The target is the flagellar secretion chaperone FliS from Pseudomonadota.

Target sequence: MYTQSRVAANAYANVGLETGVVAANPHQLIIMLYEGAELSVRMAIRHMNEGDLVKKSAAITKASTIILEGLRTALDTRQGGKLAMQLDALYDYMGKRLMLAHLKNQTEPLEEVLGLLRELHDAWKQIGVTGQSPAVPLQHPIAA

Starting minibinder: SALDEVFNKAKESLLFNMKKALRAADRLEKMFKKDESFSEAKKEFYKAYKKASKEEITEEELKKLQKLLEEFRVKIYYLILFYFD

This is the structural model for those sequences.
């Protein structure tokens, strides 16, 4: 049931308002987006292996939406410099790999996207320990 | 002047990001069942975008719009997190 995530997001925003901090800390919501994307890609792999094309398609659509409409939309490629542009291109690449996996019914591009998501997720968690907005995700092999 | 160039770049970036958020919101509404609270928030955000794109704005208005953009992004994240549940 998605109610717990909604309650957690609302509770987080309320704490920000009460403490004078910005009402929503985008960092924690971004972490939740990464968790959702990773789960969706894992489910797509499972459904593809089971031959459940309908559930596979739904899982790929969810992962693509989280990455392209959530994570990518949060970037400031005009003011965020080279790193923001690199991350934007990486999200675009992930979306293309998800589409390829869907069209070709292949798990290899899904495994690649899952690995990239885990690296980015870990980088965001480490930066968030200091309480600052993340500026620099860890480097990944295909960005070079 | 250098200060004018920095402000103009900040405004240009803000408008670009506001438009990007609006396009994402439009795509999400086509995918999801209608959410009246989100639809109302999008309409108000669009009005702010259109006004800023057509008028000169002060530094204080720029800061207010940056805050509105961040708040609207939070609504987008919330919508996405609950779409598939």
């Amino acid at each position: 049931m998605y109610t717990q995530s909604r309650v957690a997001a609302n509770a987080y925003a309320n704490v920000g308002l009460e403490t004078g901090v910005v009402a929503a800390n985008p960092h924690q919501l971004i972490i939740m987006l990464y968790e959702g994307a990773e789960l969706s890609v894992r489910m797509a792999i499972r459904h593809m292996n089971e031959g459940d094309l309908v559930k596979k398609s739904a899982a790929i659509t969810k992962a693509s939406t989280i990455i392209l409409e959530g994570l990518r939309t949060a970037l400031d490629t005009r003011q965020g410099g080279k790193l923001a542009m690199q991350l934007d291109a990486l999200y675009d690449y992930m979306g293309k790999r998800l589409m390829l996996a869907h069209l070709k019914n292949q798990t290899e591009p899904l495994e690649e996207v899952l690995g990239l998501l885990r690296e980015l997720h870990d980088a965001w968690k480490q930066i968030g320990v200091t309480g600052q907005s993340p500026a620099v995700p860890l480097q990944h092999p295909i960005a070079a | 002047s250098a200060l004018d160039e920095v402000f103009n770049k900040a405004k240009e970036s803000l408008l670009f990001n506001m438009k990007k958020a609006l396009r994402a919101a439009d795509r999400l509404e086509k995918m999801f069942k209608k959410d009246e609270s989100f639809s109302e928030a999008k309409k108000e955000f669009y009005k702010a975008y259109k006004k800023a794109s057509k008028e000169e704005i002060t530094e204080e208005e720029l800061k207010k719009l940056q805050k509105l953009l961040e708040e609207f992004r939070v609504k987008i994240y919330y919508l996405i997190l609950f779409y598939f549940d």

All structures and outcomes described here are computational predictions, not measurements.

## Trial 1: Phe82Ala/Phe84Met

Phe82Ala/Phe84Met scores about level with the starting design, which remains the parent. In the binder's third helix, Phe82 lies against target Ser5, and Phe84 against target Lys62 and Thr65. The variant sits differently: Ala82 only grazes the target, while Met84 meets target Gly36, Lys62 and Ile66 and makes backbone hydrogen bonds with target Arg6 and Lys62. The rearranged contacts bring no net gain.

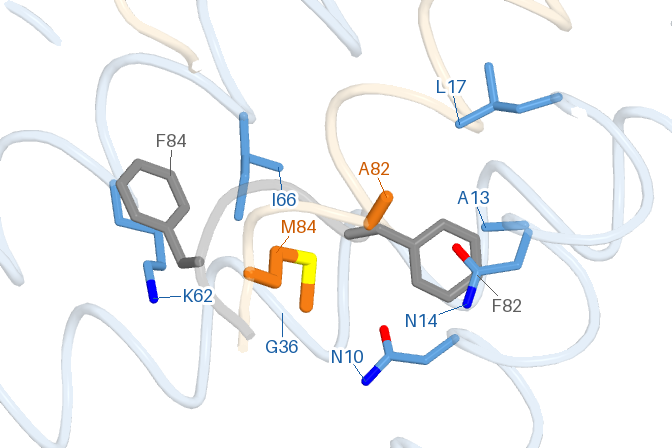
Phe82Ala/Phe84Met near target Asn10, Ala13, Gly36, Lys62 and Ile66, with the old binder laid onto the new pose, old side chains gray, new ones orange and target residues blue. In every panel, a dashed line is a polar contact in that particular model; the text follows the consensus of the predictions, so the two can differ.

## Trial 2: Tyr78Lys/Phe84Gly

With Tyr78Lys/Phe84Gly the modelled interface improves, and both edits are carried forward. Binder Tyr78 rests on target Ala9 and Phe84 on target Lys62 and Thr65, whereas neither replacement holds a steady contact. The binder shifts, bringing its Tyr77 against target Gly70 and moving its Ile80 from target Leu33 to Thr65. Shedding aromatic bulk may let the helix settle better, but neither edit can be credited alone.

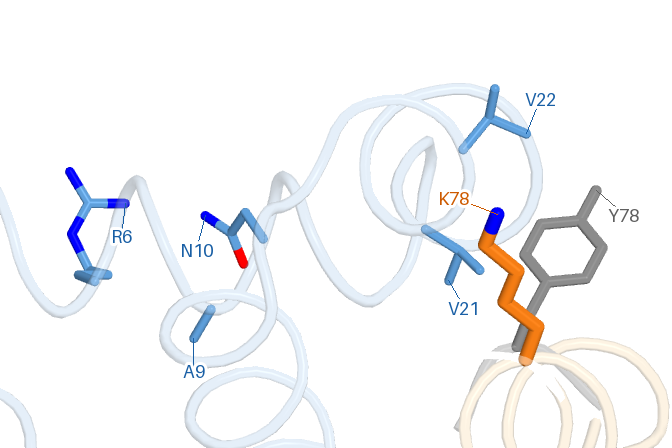
Tyr78Lys with target Arg6, Ala9, Asn10, Val21 and Val22.

## Trial 3: Arg73Glu/Gly84Ala

Arg73Glu/Gly84Ala scores far below the parent. Binder Arg73 hydrogen-bonds to the backbone of target Thr73 and leans on target Ala74, while Gly84 has no stable partner. The variant cannot be placed reliably. A short, negatively charged glutamate may suit this uncharged patch poorly, though the alanine's effect is not separated out.

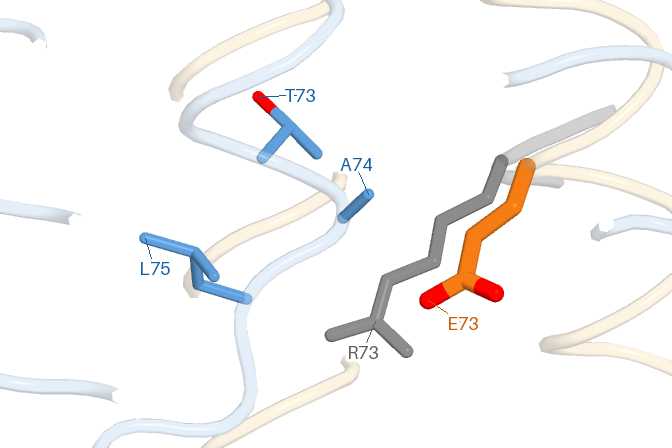
Arg73Glu beside target Thr73, Ala74 and Leu75.

## Trial 4: Tyr83Trp

Tyr83Trp leaves the modelled interface essentially unchanged and is not kept. Binder Tyr83 only brushes target Lys62. The larger indole lies against target Thr61 and Lys62 as the binder shifts, so added contact does not necessarily help.

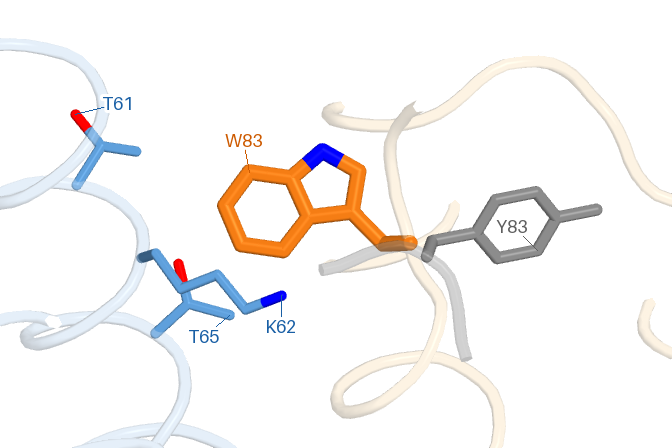
Tyr83Trp with target Thr61, Lys62 and Thr65.

## Trial 5: Val74Asn/Ile76Asp

The modelled interface deteriorates sharply with Val74Asn/Ile76Asp. In the parent, binder Val74 covers target Leu29, and Ile76 lies just within reach of target Glu69. No trustworthy placement emerges for the variant. Either edit could be responsible, since one puts a polar amide by a leucine and the other brings like charges together.

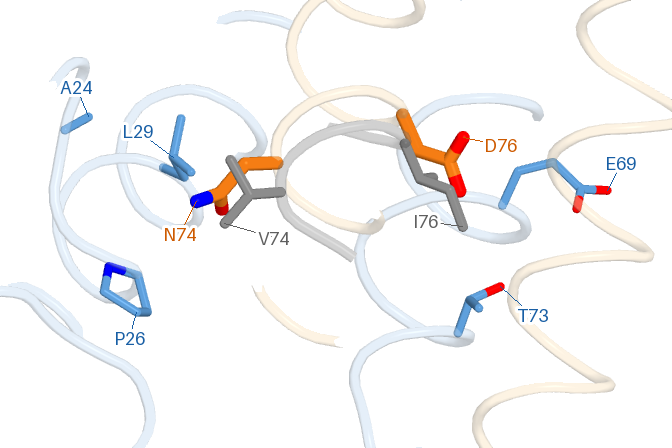
Val74Asn/Ile76Asp near target Pro26, Leu29, Glu69 and Thr73.

## Trial 6: Ala24Tyr

Ala24Tyr falls far below the parent. Ala24, in the binder's first helix, lightly touches target Glu69 and Thr73, and with tyrosine there the binding mode becomes uncertain. As this is the only edit, the likely reading is that the gap between the helices cannot take an aromatic ring.

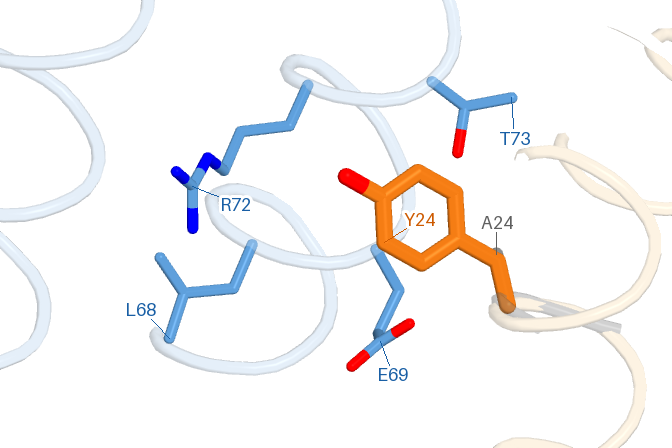
Ala24Tyr facing target Leu68, Glu69, Arg72 and Thr73.

## Trial 7: Leu81Phe/Phe82Lys

Leu81Phe/Phe82Lys also scores far below the parent. Binder Leu81 nestles against target Met32 and Leu33, while Phe82 no longer has a lasting target contact. The variant has no dependable pose. A rigid ring may fit the leucine's hydrophobic site badly, although the lysine could contribute.

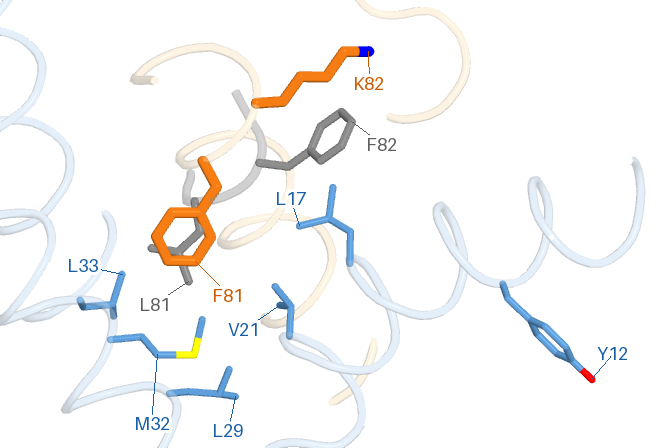
Leu81Phe/Phe82Lys near target Tyr12, Leu17, Val21, Leu29, Met32 and Leu33.

## Trial 8: Gly84Tyr

Gly84Tyr scores above the parent and replaces it. Where binder Gly84 offers no side chain, tyrosine lies against target Lys62 and Thr65, the partners of the original phenylalanine. Binder Val74 also gains target Pro26, and Ile80 returns from target Thr65 to Leu33. The ring probably helps by covering the nonpolar parts of the lysine and threonine, and glycine is a poor helix former besides. In hindsight, the gain in trial 2 may have owed little to removing a ring here.

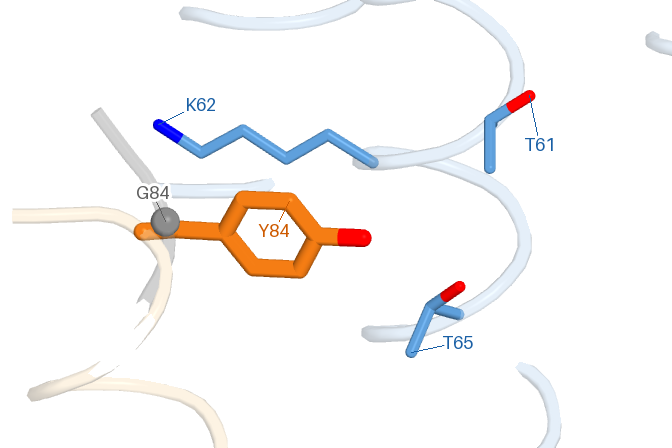
Gly84Tyr with target Thr61, Lys62 and Thr65.

## Trial 9: Glu70Val/Leu81Ile

Under Glu70Val/Leu81Ile the modelled interface deteriorates greatly. Binder Glu70 has no steady partner, whereas Val70 reaches target Ala24. Ile81 meets the same target residues as Leu81 (Leu29, Met32 and Leu33), though the pose moves. These contacts do not explain the loss. Both new side chains branch at the beta carbon, which may strain the helix.

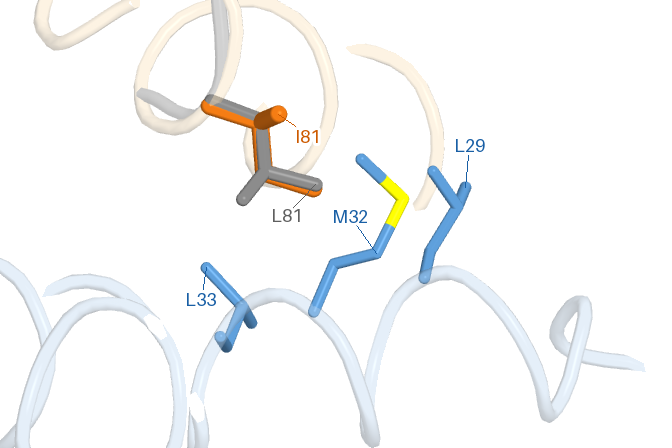
Leu81Ile with target Leu29, Met32 and Leu33, the old binder laid onto the new pose.

## Trial 10: Arg27His/Arg73Tyr

Arg27His/Arg73Tyr scores far below the parent. Binder Arg27 lies along target Glu69 and forms a salt bridge with it, and binder Arg73 engages target Thr73 and Ala74. The variant's placement is unreliable. Histidine, shorter and mostly neutral, is unlikely to keep the salt bridge, and tyrosine may be too bulky for its site.

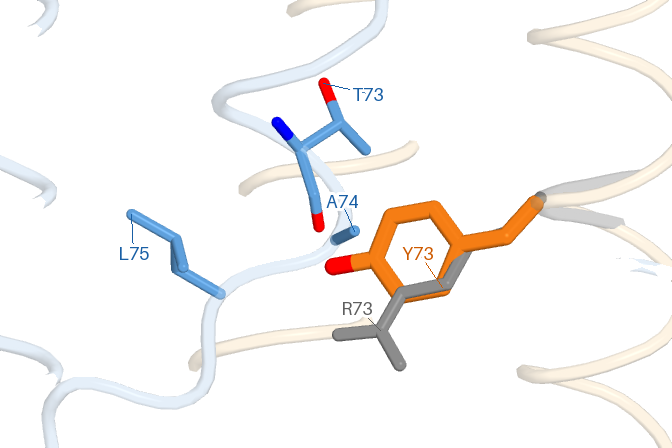
Arg73Tyr by target Thr73, Ala74 and Leu75, the variant laid onto the parent's pose.

## Trial 11: Ala24Ser/Arg73Leu

The modelled interface improves with Ala24Ser/Arg73Leu, and this variant becomes the parent. Binder Ala24 scarcely reaches target Glu69 and Thr73, but serine hydrogen-bonds to both, including the Glu69 backbone. Binder Leu73 trades arginine's hydrogen bond for nonpolar contact with target Thr73 and Ala74. Binder Tyr77 also gains target Ala74, while Lys20 loses its bond to the target Arg72 backbone.

The two edits share the credit. Serine plausibly suits a tight polar gap that excludes tyrosine, and leucine's success shows that position 73 does not need a positive charge.

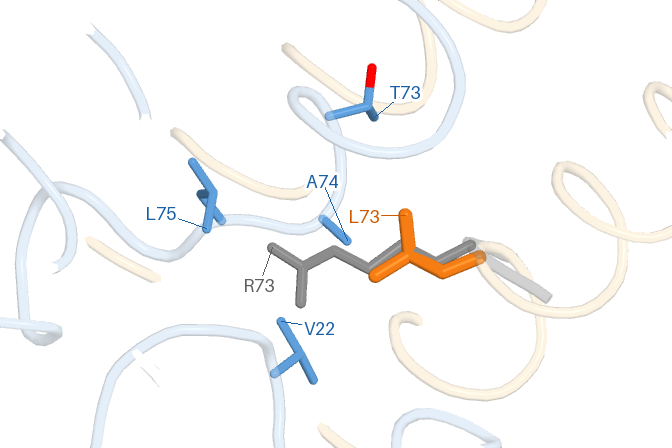
Arg73Leu with target Val22, Thr73, Ala74 and Leu75.

## Trial 12: Ser24Val/Leu81Met

Ser24Val/Leu81Met drops far below the parent. Binder Ser24 bonds to target Glu69 and Thr73, and Leu81 fits against target Leu29, Met32 and Leu33. The variant finds no convincing position on the target. Valine adds bulk and removes the hydroxyl in a narrow gap, while flexible methionine may fill the leucine's site less well.

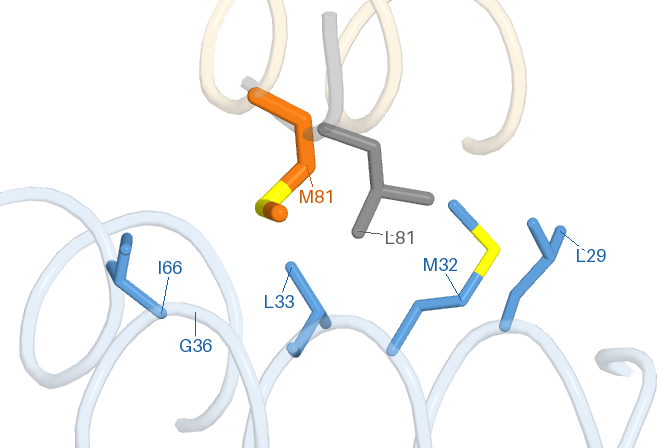
Leu81Met among target Leu29, Met32, Leu33, Gly36 and Ile66.

## Trial 13: Phe16Glu/Arg27Gln

With Phe16Glu/Arg27Gln the modelled interface deteriorates severely. Binder Phe16 rests against Arg78 in a target loop, and binder Arg27 pairs with target Glu69. The new complex is too uncertain to assign contacts. Glutamate could in principle pair with the target arginine, but it lacks the ring's broad surface, and neutral glutamine cannot form a salt bridge.

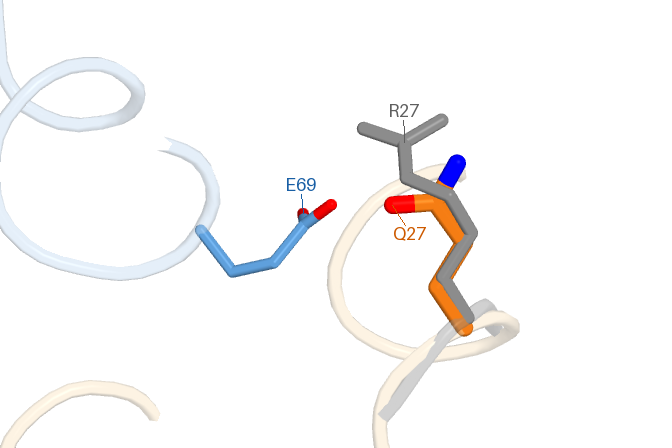
Arg27Gln near target Glu69, the variant laid onto the parent's pose.

## Trial 14: Arg27Phe/Ile80Leu

Arg27Phe/Ile80Leu scores far below the parent. Binder Arg27 and Ile80 both contact target Glu69, and Ile80 also meets target Leu33. No reliable pose results. Losing the salt bridge is a plausible cause shared with the histidine and glutamine variants, although each carries a second edit.

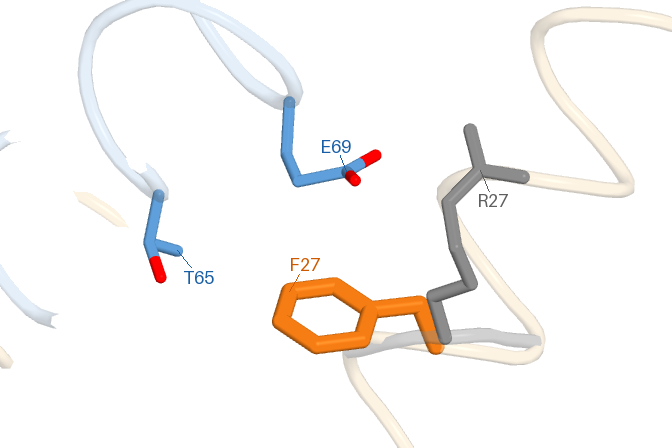
Arg27Phe near target Thr65 and Glu69, the variant laid onto the parent's pose.

## Trial 15: Lys20Met/Val74Ala

Lys20Met/Val74Ala makes the modelled interface deteriorate steeply. Binder Lys20 lies across target Thr73 and hydrogen-bonds to the backbone of target Leu75, while binder Val74 touches target Pro26. The variant's position is poorly defined. Methionine lacks the amine for that bond and alanine offers less hydrophobic surface, so either loss may matter.

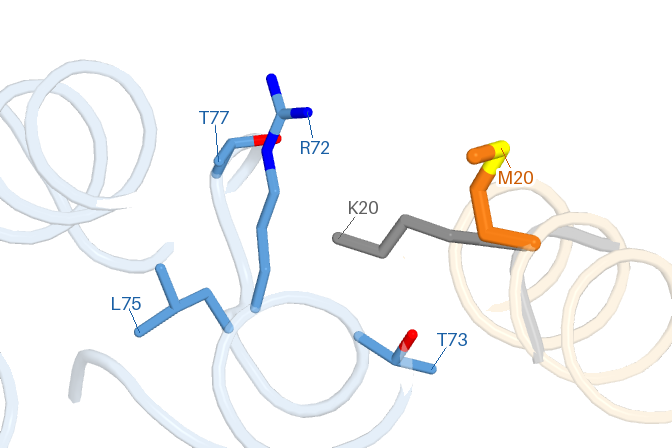
Lys20Met by target Arg72, Thr73, Leu75 and Thr77, the variant laid onto the parent's pose.

## Trial 16: Glu70Gln/Tyr77Met

Glu70Gln/Tyr77Met scores above the parent, and both edits are kept. Binder position 70 has no steady target contact before or after. Met77 retains tyrosine's contacts with target Leu29, Ile30 and Leu33 but not Ala74, and binder Ile80 loses target Leu33. Since contacts are only lost, they do not account for the gain. Pliable methionine may fit this aliphatic patch better, or removing the charge at position 70 may help.

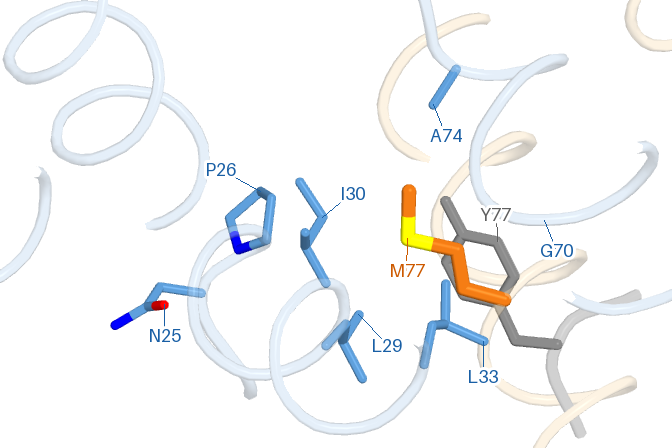
Tyr77Met with target Pro26, Leu29, Ile30, Leu33, Gly70 and Ala74.

## Trial 17: Leu14Val/Asp85Asn

Leu14Val/Asp85Asn scores on a par with the parent, which stays. Neither position 14 in the binder's first helix nor position 85 at its tail contacts the target consistently, with either residue. The pose shifts, but the neutral result fits their lack of an interface role.

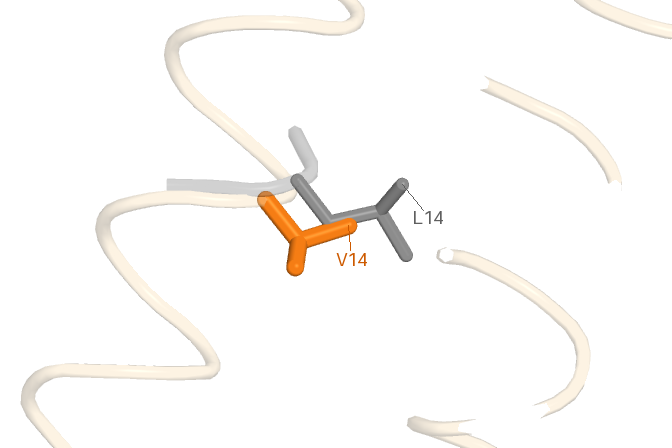
Leu14Val, with no target residue close enough to be drawn.

## Trial 18: Ala21Gly/Leu28Val

The modelled interface deteriorates markedly with Ala21Gly/Leu28Val. Binder Gly21 skims target Thr73 as alanine does, and Val28 keeps leucine's contact with target Glu69. Farther away, binder Leu73 loses target Thr73 and Ala74. Glycine and valine both favor helices less than the residues they replace, so the damage may arise indirectly through the binder's fold.

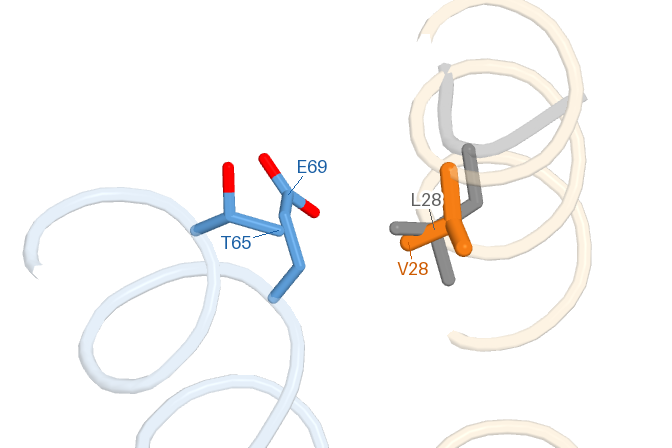
Leu28Val with target Thr65 and Glu69.

## The best design and what FliS wants

The best design comes from trial 16. It carries Ala24Ser/Glu70Gln/Arg73Leu/Tyr77Met/Tyr78Lys/Phe84Tyr, scores far above the start and has a confidently predicted interface.

Final sequence: SALDEVFNKAKESLLFNMKKALRSADRLEKMFKKDESFSEAKKEFYKAYKKASKEEITEEELKKLQKLLQEFLVKIMKLILFYYD

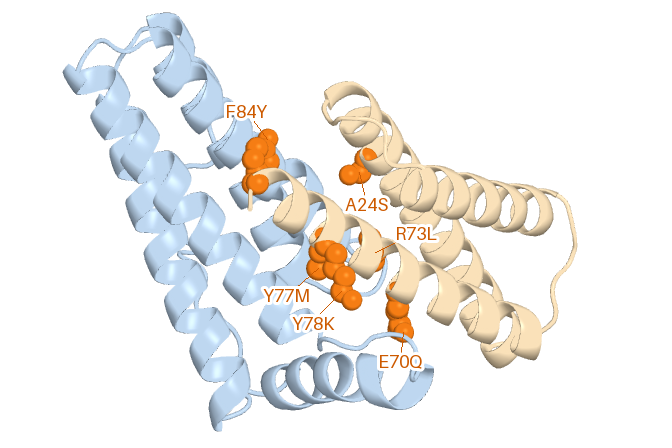
The final complex, with the target pale blue, the binder pale orange and side chains that differ from the start as orange spheres.

The predictions favor a binder with one largely polar helix and one largely hydrophobic helix at the interface. On the first helix, they favor small, hydroxyl-bearing Ser24 between target Glu69 and Thr73, positively charged Arg27 at target Glu69, and Lys20 reaching the target Leu75 backbone. Binder Glu12 and Phe16 engage target Arg78 through charge and ring contact, and Ser13 and Asn17 hydrogen-bond to target Asp76, though of these only Phe16 was varied.

On the third helix, they favor aliphatic side chains: Val74, Met77 and Leu81 over the patch of target Leu29, Ile30, Met32 and Leu33, Leu73 on target Thr73 and Ala74, and Ile80 on target Ile66 and Glu69. Aromatic Tyr84 suits target Lys62 and Thr65.

The predictions disfavor bulk at binder position 24, loss of the charge at 27, polar or smaller residues at 74, even close substitutes for Leu81, and weak helix formers at 21 and 28. Only the tyrosine at 24 was tested alone among these, so the other warnings remain inferences from paired edits.